Shaping a minibinder for a pentatricopeptide repeat protein

A tyrosine, with its broad ring and polar tip, stands out in the helical site explored here. It belongs to a pentatricopeptide repeat-containing protein from Rosaceae, the target for a 71-residue minibinder.

Target sequence: MLQMRPLSSVIRFNQVLTQVAKLKHYATVIVLNDQMGLLGIGPNAYTLNIIINCFSHLNQIGFGLSVLGKFFNTLIHGFLLQNREADAVGILNKMMESGTCKPNVVTFGTLIKGLCMKGNNTGSIQLLKKMEEAGCKP

Starting binder sequence: SKEKELKEVEKRIDEKQEEGYKFLLRFSDFAFRLAKNATEEMRKEFNEKIKENERYQDEMEKIVKEYVEVQ

The two are predicted to dock like this:
Amino acid sequence: MLQMRPLSSVIRFNQVLTQVAKLKHYATVIVLNDQMGLLGIGPNAYTLNIIINCFSHLNQIGFGLSVLGKFFNTLIHGFLLQNREADAVGILNKMMESGTCKPNVVTFGTLIKGLCMKGNNTGSIQLLKKMEEAGCKP
Amino acid sequence: SKEKELKEVEKRIDEKQEEGYKFLLRFSDFAFRLAKNATEEMRKEFNEKIKENERYQDEMEKIVKEYVEVQ
């Protein structure tokens, strides 16, 4: 069996997201993307760009602080699911440096696990420390 | 042939996807600066980046429709 890239399933999903966005159900798009990730269908660049547009329409020019955190977590998770973990770590580091928003626990855990599986123990330990620093409970 | 046409469209999709990832990385860098100090100039730049995103979505939608029709 020819192993199709996840392109065909992601393409079908993105077509659905596009139609929902055209109906101006922007929050629904974000929820559907979260559910797509839980089902193992990783968002790609097209998906993430649709989602950015939806965040913009939810009346967050410049993204309010609460929405900004969701946006970055969505990006980080999307890059991880596409095996672009170095890019995801870069976004995470900038998010942490800003001090204005926090990655969620699932995103840290997925990043740490992914780095461990690739043998980058130093990177995993650094992220664990950052998770502890950022994960100080409110 | 359909196989050749499909491979060409897939190549265009892959190239456009990489363009999209590069945009996302640039946008994330800008979003951090905006979160730290939102100026009017940066709000204008945010709107321009959103318009760039919309053009990308339109271009990708056209390519994806072509891919689906060939398949």

All structures and outcomes here were computed rather than measured, with each effect judged from a predicted interface. Every mutant was built on the best design so far, called the reference, and compared with it. Mutations always refer to the binder.

Mutant 1. It would seem that N53R, in helix 2, left predicted affinity for the target lower. A small amide became a long, positively charged side chain, but neither this mutant nor the starting design could be placed reliably on the target, so contacts offered no explanation.

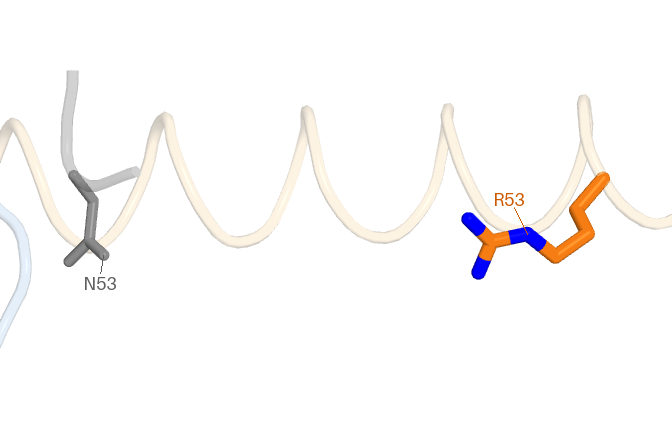
N53R, with the old binder laid onto the new pose, the old side chain gray and the new one orange; target residues, blue in close-ups, are too distant to be drawn here. These views use one predicted model apiece and draw its polar contacts as dashes; the text follows the consensus of the predictions, so the two can differ.

Mutant 2. For L24G+Y56R, predicted binding was lower. Helix 1 lost a leucine to glycine, which tends to loosen helices, and helix 2 traded a ring for a charge. Losing nonpolar surface may have mattered, though there was no dependable pose to check.

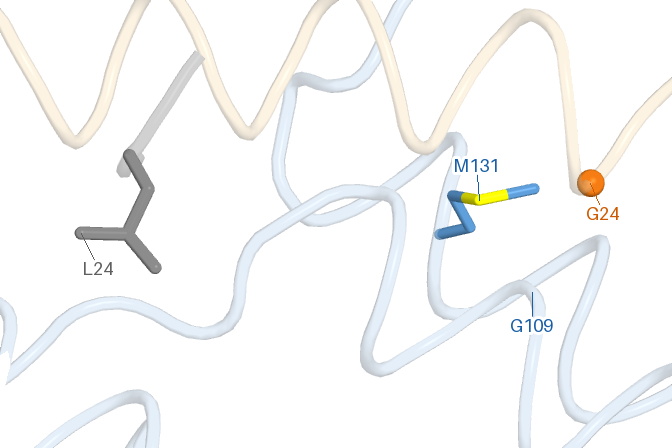
L24G near target G109 and M131, with the old binder laid onto the new pose.

Mutant 3. The N53V+M60I mutant's modelled affinity probably sank below the reference. Both new side chains branch close to the backbone, which may have suited helix 2 poorly. The binder's placement remained uncertain.

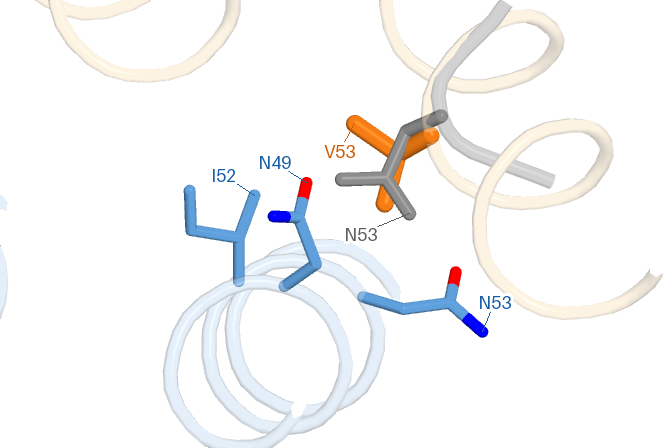
N53V with target N49, I52 and N53.

Mutant 4. The N47Q+Y67L change seemed to do little to predicted binding. In helix 2, the new L67 rested against target I11, while Q47 found no lasting partner. That nonpolar contact came with no clear advantage, and the starting design stayed the reference.

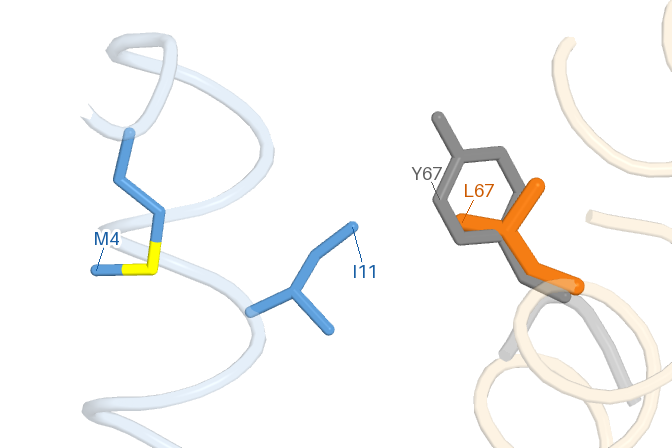
Y67L with target M4 and I11.

Mutant 5. Let's talk about Y21M+M60V. It hurt predicted binding. Helix 1 gave up an aromatic ring and helix 2 a long, flexible side chain, but without a trustworthy pose neither loss could be tied to a contact.

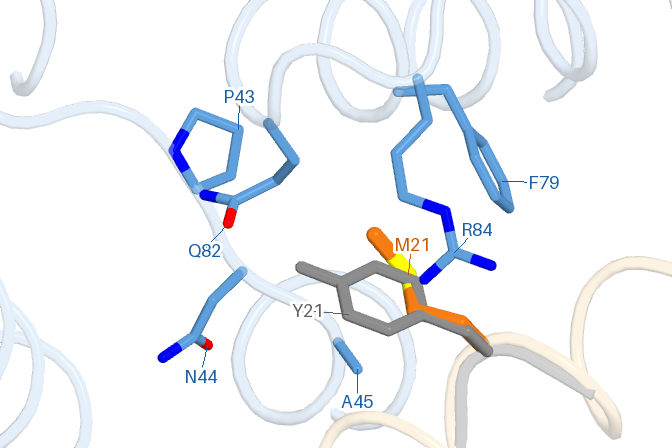
Y21M with target P43, N44, A45, F79, Q82 and R84.

Mutant 6. It would seem that Q17D+V68L left computed affinity about where it was. An added negative charge in helix 1 and a larger nonpolar group in helix 2 did not settle the binder's position, and neither was kept.

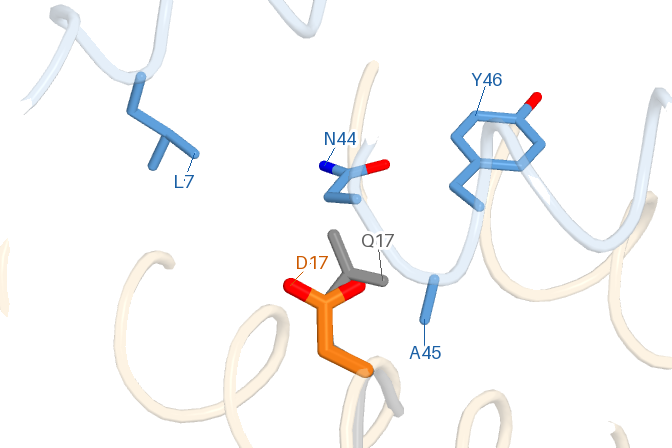
Q17D with target L7, N44, A45 and Y46.

Mutant 7. For Y56L+V68F, modelled binding was lower. Helix 2 lost a ring at one position and gained one near its end. With the pose still unresolved, the cause was unclear.

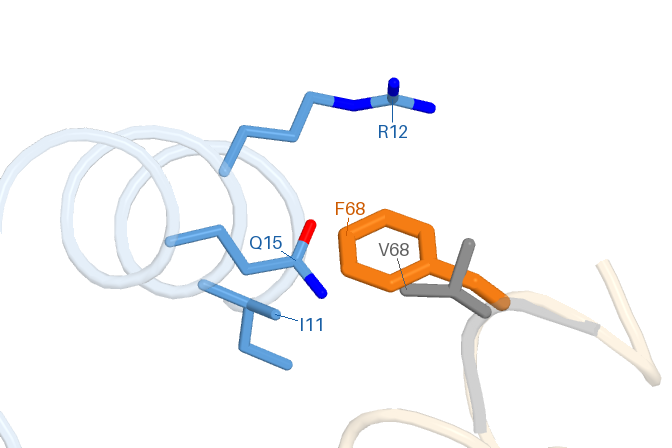
V68F with target I11, R12 and Q15.

Mutant 8. The Q57L mutant's predicted affinity rose far above the reference. The binder now had a defined pose, with L57 of helix 2 nestled among target Y46, N49, I50 and N53. The tyrosine ring and the isoleucine offer nonpolar surface, which leucine could presumably cover without the cost of burying glutamine's amide. This single mutation was carried forward as the new reference.

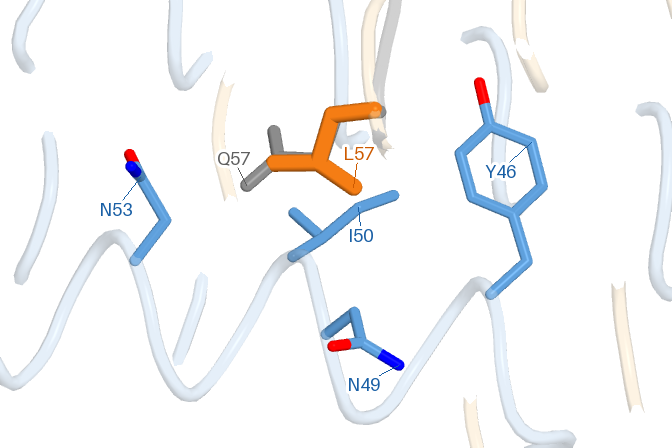
Q57L with target Y46, N49, I50 and N53.

Mutant 9. The L25D+V68L change seemed to hurt predicted binding. In helix 1, L25 had lain against target F79, D87 and I91, whereas D25 formed a salt bridge with target K94. Binder V68 had only grazed target I11 and Q15, and L68 pressed on both, plus R12. Elsewhere, packing shifted around binder F23 and L24, and binder N53 and E54 lost their hydrogen bonds to target N53. The salt bridge may have been poor payment for lost nonpolar packing, although the two mutations were not separated.

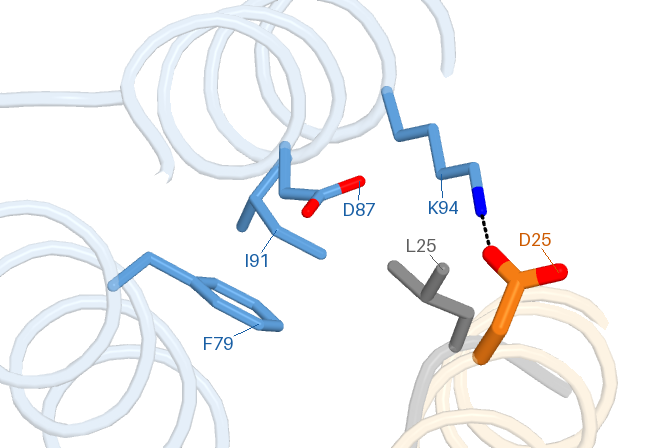
L25D with target F79, D87, I91 and K94.

Mutant 10. Let's talk about F46M+E61A, both in helix 2. The pair weakened predicted binding. Binder F46 had brushed target S56 and N59, and M46 instead reached target F63. Binder E61 had made a salt bridge with target K22, while A61 merely skimmed target Y46. Binder N53 also lost its hydrogen bond to the backbone of target N49. The missing charge pair was a plausible cause, but F46M may have contributed.

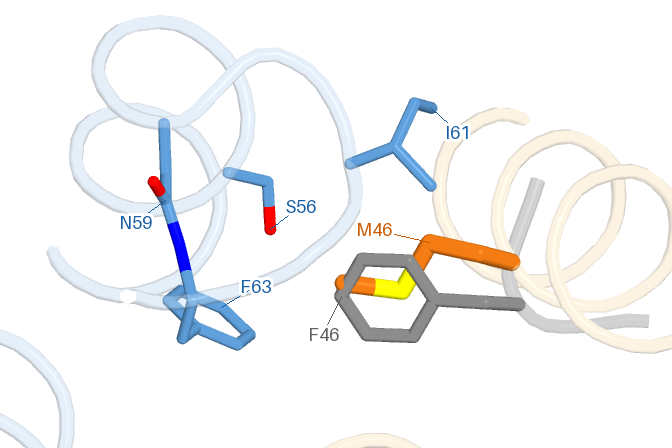
F46M with target S56, N59, I61 and F63.

Mutant 11. It would seem that A31I+F32L left predicted affinity higher. In helix 1, A31 had hardly reached target F71 and F72, and I31 sat against both rings. L32 kept the phenylalanine's contacts with target F72, K94, M95 and S98, while binder F23 and N53 gained packing against target I52. Redistributing nonpolar bulk probably fitted this aromatic patch better, though neither mutation could take sole credit. Both joined the reference.

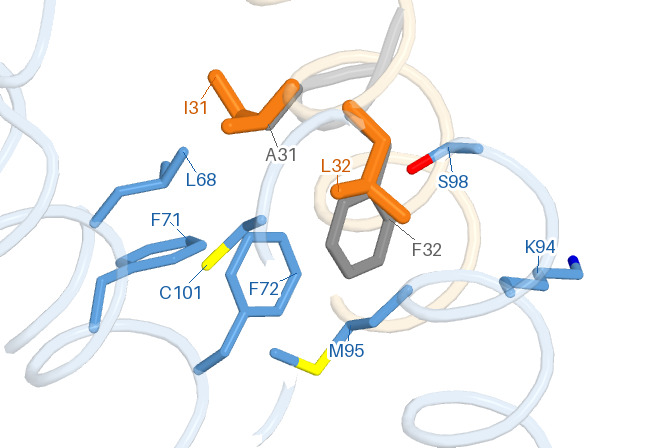
A31I+F32L with target L68, F71, F72, K94, M95, S98 and C101.

Mutant 12. For L25T, computed binding was lower. The leucine's packing against target F79, D87 and I91 dwindled to glancing contacts with F79 and K94. Since this mutation came alone, it suggested that the patch needs the reach and nonpolar surface of a leucine, in keeping with mutant 9.

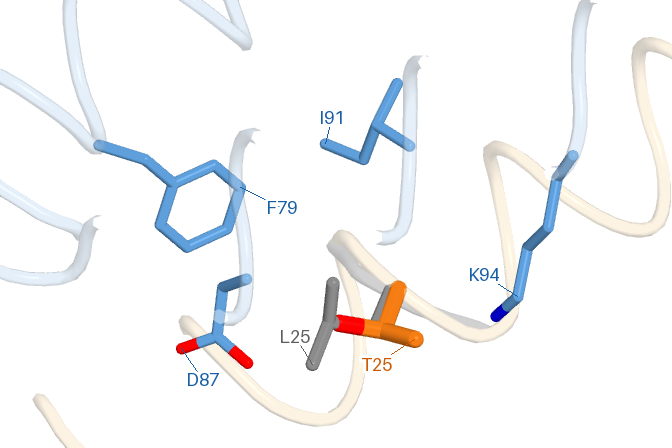
L25T with target F79, D87, I91 and K94.

Mutant 13. The D29Q+F46T mutant's expected affinity sank far below the reference. Binder D29, in helix 1, had formed a salt bridge with target K94, and binder F46 had by now settled against target S56 and Q60. With the charge and the ring both gone, the binder could no longer be placed reliably. Either loss, or the two together, could have been responsible.

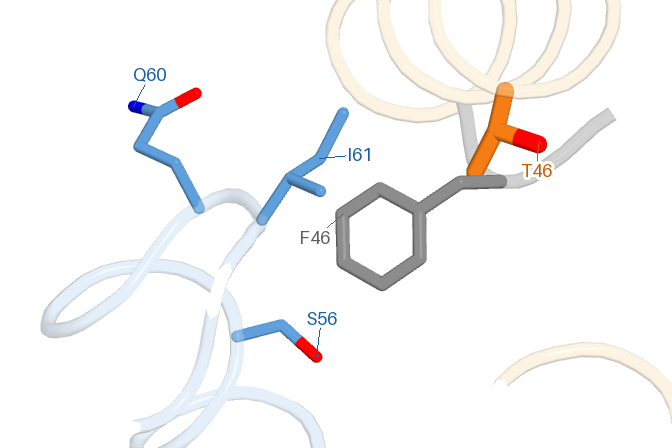
F46T with target S56, Q60 and I61, the mutant laid onto the earlier design's pose.

Mutant 14. The L25D+S28E change seemed to hurt predicted binding badly. In the reference, binder L25 covered target F79, D87 and I91, and S28, a helical turn away, lay against target F72. The mutant had no dependable pose. Two carboxylates were probably hard to accommodate on a largely nonpolar surface that already carried the negative D87.

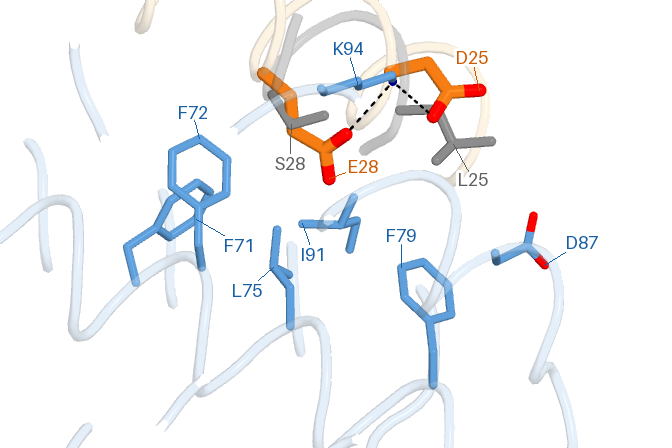
L25D+S28E with target F71, F72, L75, F79, D87, I91 and K94.

Mutant 15. Let's talk about E61R. It lowered modelled binding. The salt bridge with target K22 gave way to two positive charges close together. Binder E10 also lost contact with target L7, and binder E54 lost its hydrogen bond to target N53. Trading attraction for repulsion was the likely reason, and a preference for an acid here would fit mutant 10 too.

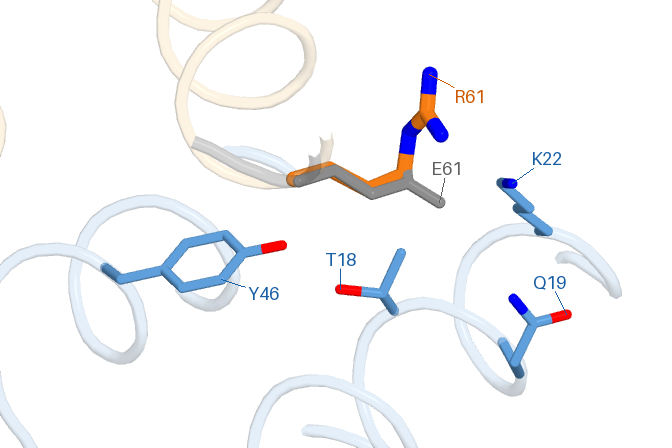
E61R with target T18, Q19, K22 and Y46.

Mutant 16. It would seem that I50K left predicted affinity roughly unchanged. In helix 2, lysine leaned on target S56 as isoleucine had, perhaps using the hydrocarbon part of its side chain. The hydrogen bond between binder N53 and target N53 disappeared at no clear net cost. The reference kept its isoleucine.

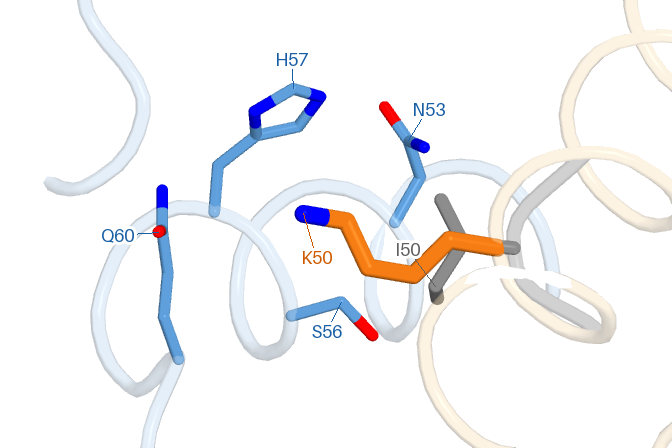
I50K with target N53, S56, H57 and Q60.

Mutant 17. For I13R+Q17S, both in helix 1, predicted binding was higher. Binder I13 had lightly touched target I11, and R13 had no consistent partner. Binder Q17 had rested on target N44 and A45 and hydrogen-bonded to the backbone of A45 and Y46, whereas S17 only grazed A45. Farther off, binder L24 gained target L75 and binder F46 gained target F63, but binder E10, F23 and N53 lost contacts with target L7, I52 and the N49 backbone, respectively. These contacts did not readily explain the improvement. Both mutations were kept.

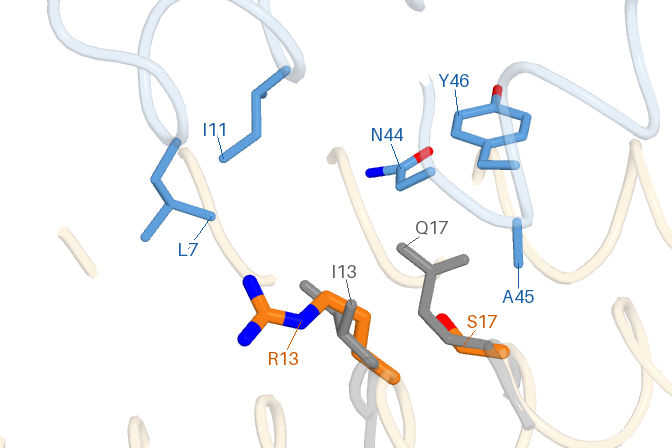
I13R+Q17S with target L7, I11, N44, A45 and Y46.

The best design overall was mutant 17, which carried I13R+Q17S+A31I+F32L+Q57L. It had a confidently modelled interface and was predicted to bind far better than the starting design.

Final binder sequence: SKEKELKEVEKRRDEKSEEGYKFLLRFSDFILRLAKNATEEMRKEFNEKIKENERYLDEMEKIVKEYVEVQ

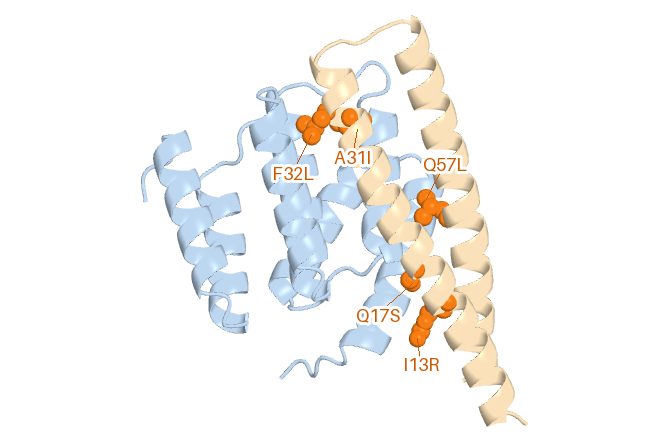
The whole final complex, with the target pale blue, the binder pale orange and the side chains that differ from the start shown as orange spheres.

So what did this target want from a binder? Above all, the predictions favored leucine at binder position 57, against target Y46 and I50. Binder M60 and V64 gathered around the same tyrosine. On helix 1, they favored a nonpolar face, with L25 on target F79 and I91, and the I31 and L32 pair over the patch around target F71 and F72. Binder Y21, L24 and F27 extended that face in the final model, although their individual contributions were not isolated.

Around this core, the favored design matched charges, pairing binder E61 with target K22, D29 with target K94, and E18 with target R84. Of these, only E61 was tested alone. The design also kept an aromatic F46 against target S56, Q60 and F63, and polar side chains at binder positions 53 and 54 for hydrogen bonds to target N49, N53 and H57. Binder position 50 tolerated either isoleucine or lysine.

The predictions argued against a short polar residue at binder position 25, acids at both 25 and 28, a positive charge at 61, and removing the D29 charge and F46 ring together. They favored keeping the target's aromatic patches covered with nonpolar side chains, and placing acids where they could reach its positive charges without giving up that cover.